# Antibody Fv substitutions against a DUF2511 domain-containing protein

Target, a DUF2511 domain-containing protein from Flavobacteriales: MKTLYYSLLFLVFTVSCNSSSQHNVLKFTKLEYGEKWPFSVEEIEVYCSGYKEIYCKADNGKIYALNGSAKGASRNNPAISKIEEIWLDDPNWAGLKIPYGDFITKGLELCESK

Starting Fv, with heavy (H:) and light (L:) chains each numbered sequentially and target residues cited without a prefix: VH: QVQLQESGAELVRPGASVKLSCKASGYTFTSNRMNWVKQRPGQGLEWIGNINPSNGNTNYNQKFKDKATLTVDKSSNTAYIQLSSPTSEDSAVYYCTRMHKGYFYWGQGTTLTVSA VL: DIQLTQSPALMSASPGEKVTMTCSASSSVYRLYWYQQKPRSSPKPWIYLTSNLVSGVPARFSGSGSGTSYSLTISSMEAEDAATYYCQQLSSYLLTFGGGTKLELK

In silico complex, binder last:
């Protein structure tokens, strides 16, 4: 009975607040990705904002622009950090970073979902 | 200024082991993997494998695992490919290539001919 | 085991025509390279990391794509562009090459 009450209250609060930003994030973790994990942080939440602008919020509390659209839109915004701050070097190919394009692809699907 | 200078053309009999070389200059030899690529006449490019010059660790294309042995000599900044028991199928141009700053540099190629 | 399939294997273009060739991957790739090769020459780096022109490559060339679909485009064919073009991807520890597209002057 407690779980049903909690679930009903959560649904009512979500509908009453009419906030969609919490429903439009994808969470990714280092544990989930293993050796393919591209960042020095352990988890990110990916979201779409503006016109096809893909951002992530990391567990360090910072927000990063992931794709060209987001980087262009945020170039003068000090609240958006540079992804290079957390983007890991590829251990197999000196001079390259571990690719994170999968997060952009999945983030772009959020731009299309309503 | 990165340069990869490969050894000269080789003509060998079937079964006579052969070792080709690739001398690197203009960068820190141990800073990235050296790759080897095969191209038969009129055909495409096949990756053979690579070697990490700092520790000697190798990765091979499964097709070449029993054919090719990759080694390095850090004192001379030279990478080697040894081909065991060559056949006519091994007649090809062999390239060394390595990445530097996101960009691959290539040797001029060594032509290996395995006569009948 | 990512496989790269280049299309078409052979094509012709007259001077001034727009040329587009494709490189399809069996699964997502993120670091894609293009090479130009002429007879009796080593492959020349042409486009690196999808869209970056190697120094000295004419501005009529461009690269684009993501995921499993990439392309090389020549905005206006020139006689010197006749060559074979290879795509290459760079995974965790290995390289994969496409079979090549031979571009001939018509």
């Amino acid at each position: 009975m407690k779980t049903l009450y909690y679930s009903l209250l959560f649904l009512v609060f979500t509908v009453s607040c009419n906030s969609s930003s919490q429903h439009n994030v994808l969470k990714f973790t280092k544990l989930e990705y293993g050796e393919k994990w591209p960042f020095s942080v352990e988890e990110i939440e990916v979201y779409c904002s503006g016109y096809k602008e893909i951002y992530c919020k990391a567990d360090n509390g910072k927000i990063y622009a992931l794709n060209g659209s987001a980087k262009g839109a945020s170039r003068n915004n000090p609240a958006i950090s540079k992804i290079e701050e957390i983007w890991l070097d590829d251990p197999n190919w000196a001079g390259l970073k571990i690719p994170y394009g999968d997060f952009i692809t999945k983030g772009l699907e959020l731009c299309e979902s309503k | 200024q990165v340069q990869l200078q490969e050894s000269g053309a080789e003509l060998v009999r079937p079964g006579a082991s052969v070792k080709l070389s690739c001398k690197a200059s203009g960068y820190t030899f141990t800073s990235n993997r050296m790759n080897w690529v095969k191209q038969r006449p009129g055909q495409g490019l096949e990756w053979i494998g690579n070697i990490n010059p700092s520790n000697g660790n190798t990765n091979y294309n499964q097709k070449f695992k029993d054919k090719a042995t990759l080694t390095v000599d850090k004192s001379s900044n030279t990478a080697y490919i040894q081909l065991s028991s060559p056949t006519s199928e091994d007649s090809a141009v062999y390239y060394c290539t390595r990445m530097h700053k996101g960009y691959f540099y290539w040797g001029q190629g060594t032509t290996l001919t395995v006569s009948a | 085991d990512i496989q790269l399939t280049q299309s078409p294997a052979l094509m012709s273009a007259s001077p001034g025509e727009k040329v587009t060739m494709t490189c399809s991957a069996s699964s997502s790739v993120y670091r894609l390279y293009w090479y130009q090769q002429k007879p009796r020459s080593s492959p020349k780096p042409w486009i690196y990391l999808t869209s970056n022109l190697v120094s000295g490559v004419p501005a009529r060339f461009s690269g684009s794509g993501s995921g499993t679909s990439y392309s090389l485009t020549i905005s206006s064919m020139e006689a010197e562009d006749a060559a074979t073009y290879y795509c290459q991807q760079l995974s965790s520890y290995l390289l994969t090459f496409g079979g090549g597209t031979k571009l001939e002057l018509k």

The structures and binding effects described here were all computed, and none was measured.

## Design 1

The starting Fv received H:Met99→Val/L:Tyr33→Phe/L:Ser92→Tyr/L:Tyr93→Val. H:Met99 had rested against Trp93 and Leu96 in a target loop, and L:Tyr33 had grazed Leu96. In CDR-L3, the L:Ser92 backbone had hydrogen-bonded to Asn92 and Trp93, while L:Tyr93 lay against Asn92.

The combination was predicted to improve binding and became the best design so far. L:Tyr92 kept the backbone bond to Trp93, lay against Glu35 and Lys36, and hydrogen-bonded to Glu35. H:Val99 retained only Trp93, while L:Phe33 and L:Val93 preserved their predecessors' contacts. L:Arg31 gained a bond to the Lys97 backbone but left Leu96, H:Asn32 lost its bond to Ala94, and H:Arg33 left Trp93. Reaching a second target loop may have helped, although no substitution was tested alone.

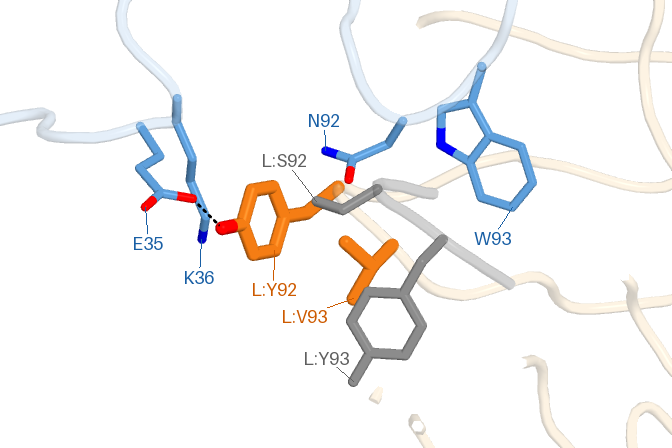
L:Ser92→Tyr/L:Tyr93→Val beside Glu35, Lys36, Asn92 and Trp93, with old side chains gray, new ones orange and target residues blue. Throughout, dashed lines are the polar contacts of just the one model drawn; the discussion ignores those that don't recur across predictions.

## Design 2

Design 1 was modified by L:Tyr30→Phe/L:Arg31→Lys/L:Leu49→Lys/L:Leu90→Ile. In CDR-L1, L:Tyr30 had covered Pro99 and Gly101 and hydrogen-bonded to the Asp102 backbone. L:Arg31 had formed a salt bridge with Asp90, bonded to the Lys97 backbone and touched Pro99. L:Leu49 had contacted Leu96, and L:Leu90 had contacted Trp93.

This variant was expected to be a far weaker binder and was dropped. It could not be placed reliably on the target. Losing the tyrosine hydroxyl or the arginine guanidinium, or putting a charge beside Leu96, could each have contributed.

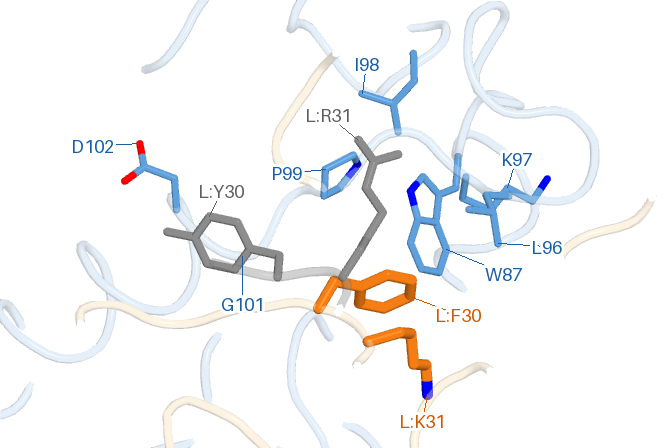
L:Tyr30→Phe/L:Arg31→Lys near target residues including Lys97, Pro99, Gly101 and Asp102.

## Design 3

H:Asn32→Thr/H:Asn35→Phe/L:Leu90→Tyr/L:Leu94→Thr was introduced into design 1. All four original residues had touched Trp93, L:Leu94 only marginally. H:Asn32 had also contacted Ala94 and bonded to the Asn92 backbone.

The set was predicted to impair binding severely, so design 1 was retained. No dependable binding geometry emerged. Two new aromatic rings may have crowded Trp93, but the individual effects could not be separated.

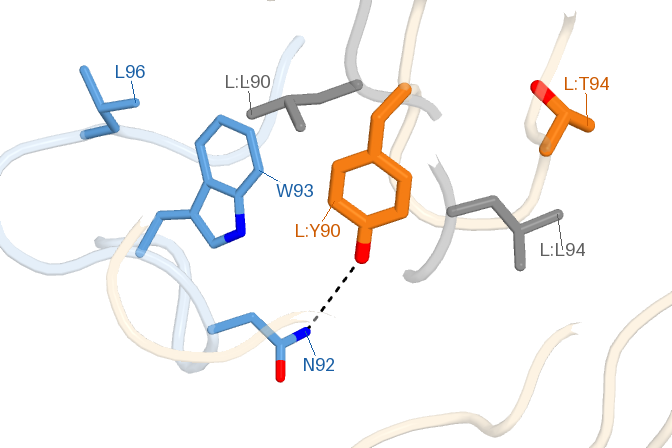
L:Leu90→Tyr/L:Leu94→Thr with Asn92, Trp93 and Leu96.

## Design 4

L:Leu90→Val shortened a CDR-L3 side chain that had lain against Trp93 in design 1.

Predicted binding was essentially unchanged, and the substitution was not kept. L:Val90 contacted both Trp93 and Leu96. H:Asn32 bonded to the Ala94 backbone, and H:Arg33 bonded to the Asn92 backbone and touched Trp93. However, L:Leu49 left Leu96, and L:Tyr92 no longer packed against Glu35 and Lys36. These gains and losses apparently balanced.

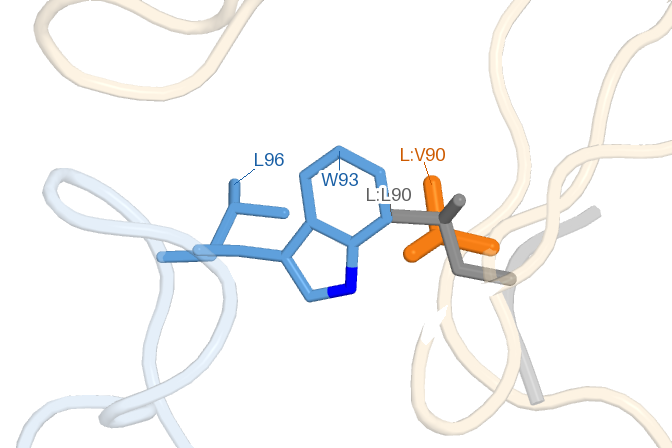
L:Leu90→Val with Trp93 and Leu96.

## Design 5

In design 1, L:Tyr30→Val replaced the ring that spanned Pro99 and the helical Gly101 and bonded to the Asp102 backbone.

A much weaker binder was expected, and the tyrosine stayed. L:Val30 reached only Pro99, and neighboring L:Arg31 lost its bond to Lys97. Valine was probably too short to reach the helix, where glycine leaves room for a flat ring, and it offered no hydrogen-bonding side chain.

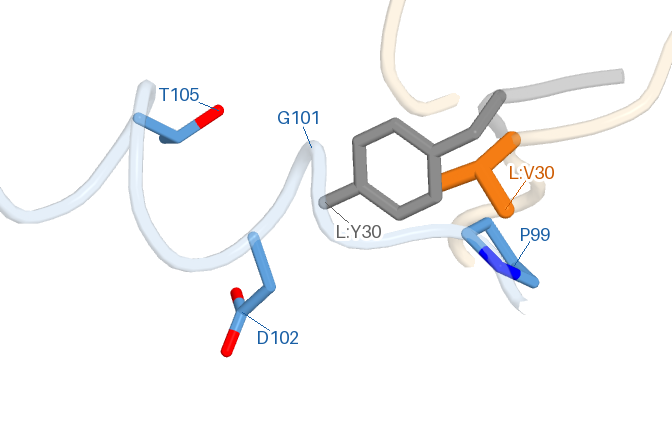
L:Tyr30→Val with Pro99, Gly101, Asp102 and Thr105.

## Design 6

H:Asn32→Thr was made alone in design 1. This CDR-H1 asparagine had bonded to the Asn92 backbone and contacted Trp93 and Ala94.

The substitution was predicted to improve binding, making this the best design so far. H:Thr32 bonded to the backbones of both Asn92 and Ala94 and lay against Ala94. H:Arg33 gained a backbone-to-backbone bond with Asn92 and contact with Trp93, and H:Val99 reached Leu96, although H:Phe104 left Trp93. The compact hydroxyl-bearing side chain probably let CDR-H1 fit the target loop more closely. By inference, the problem in design 3 had involved its other substitutions.

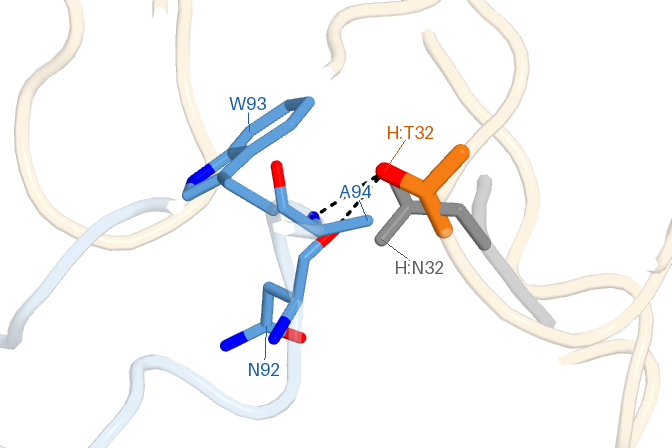
H:Asn32→Thr with Asn92, Trp93 and Ala94.

## Design 7

Design 6 received H:Ser31→Arg, at a CDR-H1 position that had only brushed Pro91 and Ala94.

No appreciable change in binding was predicted, and serine was retained. Arginine made the same marginal contacts, suggesting that its extra length and charge found no partner at this edge of the interface.

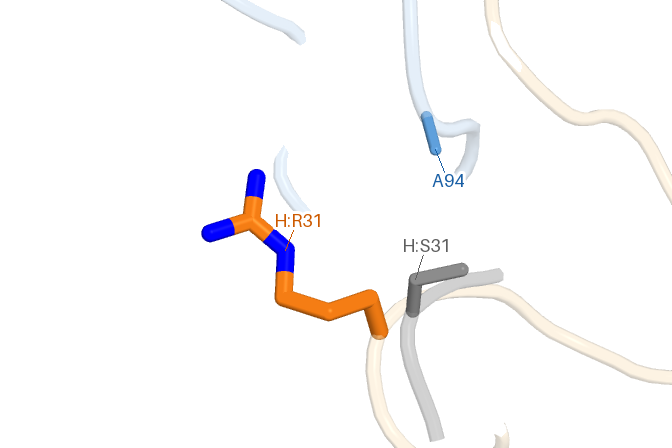
H:Ser31→Arg near Ala94.

## Design 8

H:Val99→Arg altered the CDR-H3 residue that lay against Trp93 and Leu96 in design 6.

Binding was predicted to be greatly impaired, and the variant was discarded. Its position on the target was uncertain. Methionine and valine had both been accommodated here, so a long, charged side chain was probably ill suited to these nonpolar neighbors.

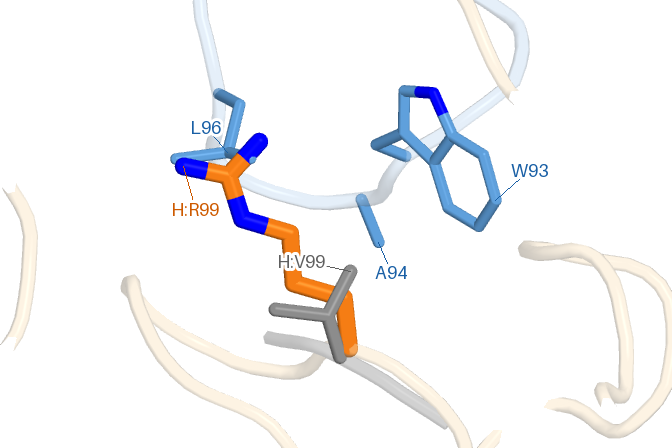
H:Val99→Arg, laid onto the earlier design's pose, with Trp93, Ala94 and Leu96.

## Design 9

L:Leu90→Tyr was introduced by itself into design 6, where the leucine contacted Trp93.

The resulting Fv was expected to be a far weaker binder and was not carried forward. No reliable complex was obtained. Since valine had been tolerated, the ring probably exceeded the space beside Trp93, which might also have sufficed to disrupt design 3.

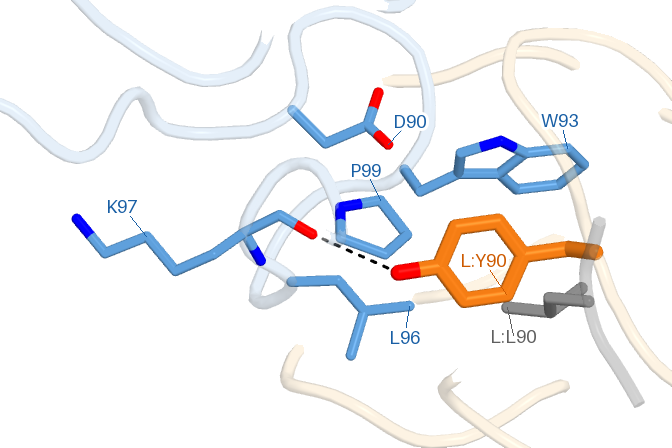
L:Leu90→Tyr amid Asp90, Trp93, Leu96, Lys97 and Pro99.

## Design 10

L:Arg31→Lys was applied to design 6. The arginine had paired with Asp90, bonded to the Lys97 backbone and rested on Pro99.

Despite conserving the charge, this substitution was predicted to impair binding sharply, and it was rejected. The binding arrangement was left unresolved. Lysine is shorter and lacks the planar guanidinium, so it may have been unable to engage Asp90 and Lys97 together. The same substitution could have accounted for the outcome of design 2.

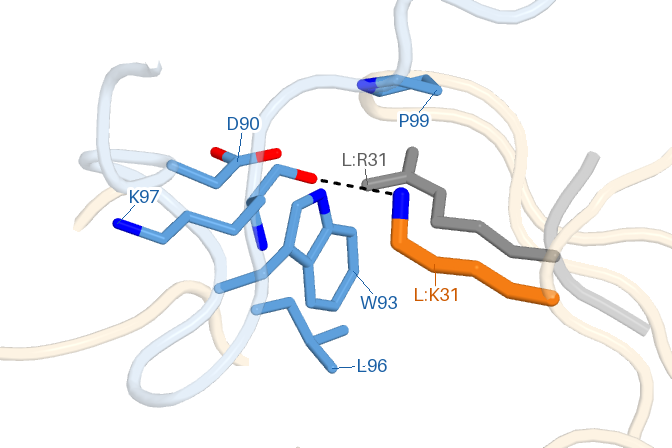
L:Arg31→Lys with Asp90, Trp93, Leu96, Lys97 and Pro99.

## Design 11

L:Leu90→Trp placed an indole in design 6 where leucine had met the target's Trp93.

This design was expected to be a much weaker binder, and leucine was kept. As with tyrosine, no trustworthy placement was found. Tryptophan is largely nonpolar, so excess bulk seemed the likeliest cause shared by the two rings.

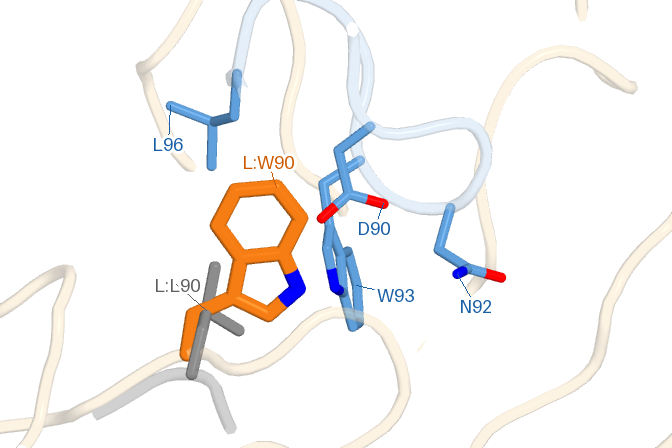
L:Leu90→Trp, laid onto the earlier design's pose, with Asp90, Asn92, Trp93 and Leu96.

## Design 12

In design 6, L:Arg31→Tyr exchanged the residue contacting Asp90, Lys97 and Pro99 for a neutral aromatic one.

A large impairment of binding was predicted, leaving design 6 in place. L:Tyr31 kept a bond to the Lys97 backbone and lay against Leu96 and Pro99, but the salt bridge disappeared and L:Tyr30 lost contact with Asp102. Together with the lysine result, this suggested that the site needed both the charge and the geometry of arginine.

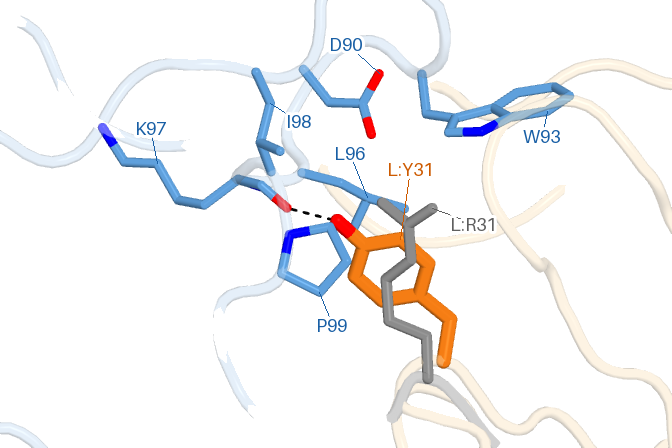
L:Arg31→Tyr among Asp90, Trp93, Leu96, Lys97, Ile98 and Pro99.

## Design 13

L:Leu95→Tyr enlarged another CDR-L3 residue that touched Trp93 in design 6.

The variant was expected to be a far weaker binder and was set aside. The Fv shifted on the target, and L:Tyr95 made no persistent contact with it. The larger side chain probably could not fit beside Trp93 in the original arrangement.

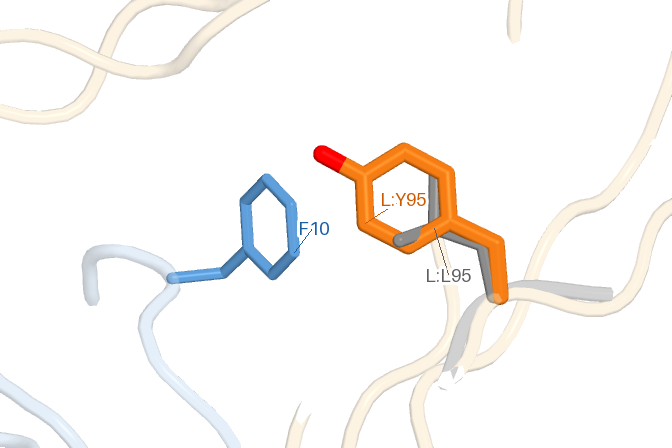
L:Leu95→Tyr, with the earlier binder laid onto the new pose and target Phe10 drawn.

## Design 14

Design 6 received L:Thr50→Ala in CDR-L2, where threonine had made no sustained target contact.

This substitution was predicted to improve binding, and the variant became the best design so far. Alanine likewise made no sustained contact, so the contacts did not explain the gain. An indirect effect on the loop carrying L:Leu49 was possible but unproven.

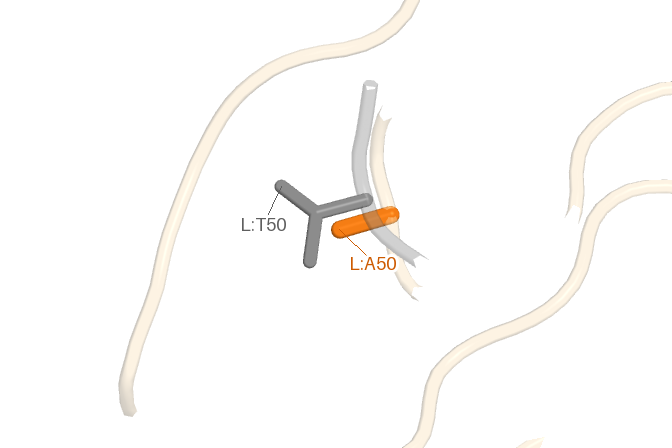
L:Thr50→Ala, with no target residue close enough to be drawn.

## Design 15

H:Gly102→Ser was made in design 14. This CDR-H3 glycine had formed a backbone-to-backbone hydrogen bond with Ala94.

Binding was predicted to remain about the same, and the substitution was not adopted. H:Ser102 bonded to the Gly95 backbone instead, while H:Lys101 lost its backbone bond to Ala94. The new bond apparently only compensated for those lost.

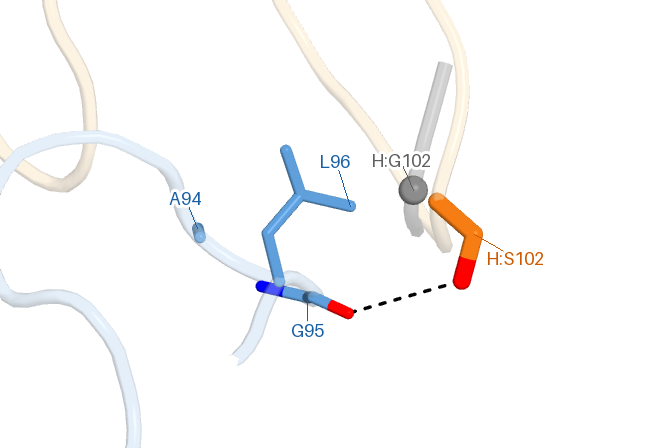
H:Gly102→Ser with Ala94, Gly95 and Leu96.

## Final design and target preferences

Design 14 was the best overall and was expected to be a far stronger binder than the starting Fv, with a confidently modelled interface. It carried H:Asn32→Thr/H:Met99→Val/L:Tyr33→Phe/L:Thr50→Ala/L:Ser92→Tyr/L:Tyr93→Val.

Final sequence: VH: QVQLQESGAELVRPGASVKLSCKASGYTFTSTRMNWVKQRPGQGLEWIGNINPSNGNTNYNQKFKDKATLTVDKSSNTAYIQLSSPTSEDSAVYYCTRVHKGYFYWGQGTTLTVSA VL: DIQLTQSPALMSASPGEKVTMTCSASSSVYRLFWYQQKPRSSPKPWIYLASNLVSGVPARFSGSGSGTSYSLTISSMEAEDAATYYCQQLSYVLLTFGGGTKLELK

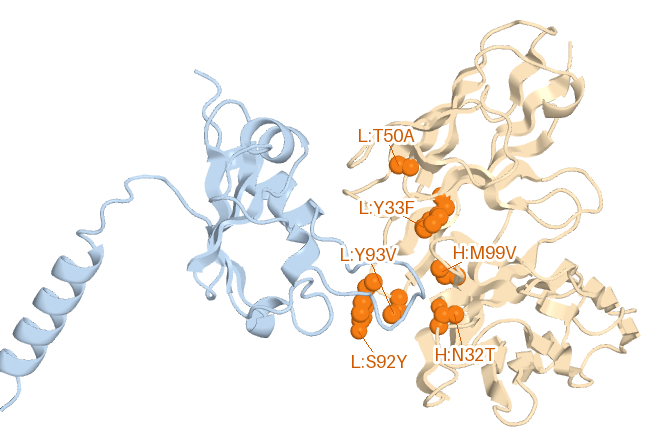
The whole final complex, with the target pale blue, the binder pale orange and side chains that differ from the start as orange spheres.

The predictions favored aliphatic side chains around the target's Trp93 and Leu96: leucine or valine at L:90, leucine at L:95 and, in the best design, valine at H:99. They also favored hydrogen bonds to the loop backbone at Asn92 and Ala94, supplied by H:Thr32, H:Arg33 and the CDR-H3 backbone. Arginine was preferred at L:31 to engage Asp90 and Lys97, and tyrosine at L:30 to cover Pro99 and the adjoining helix. L:Tyr92 extended the interface to Glu35 and Lys36, although its contribution was not isolated, and alanine was favored at L:50 for reasons that remained unclear.

The substitutions to avoid, according to the predictions, were aromatic rings at L:90 or L:95, arginine at H:99, valine at L:30, and lysine or tyrosine at L:31.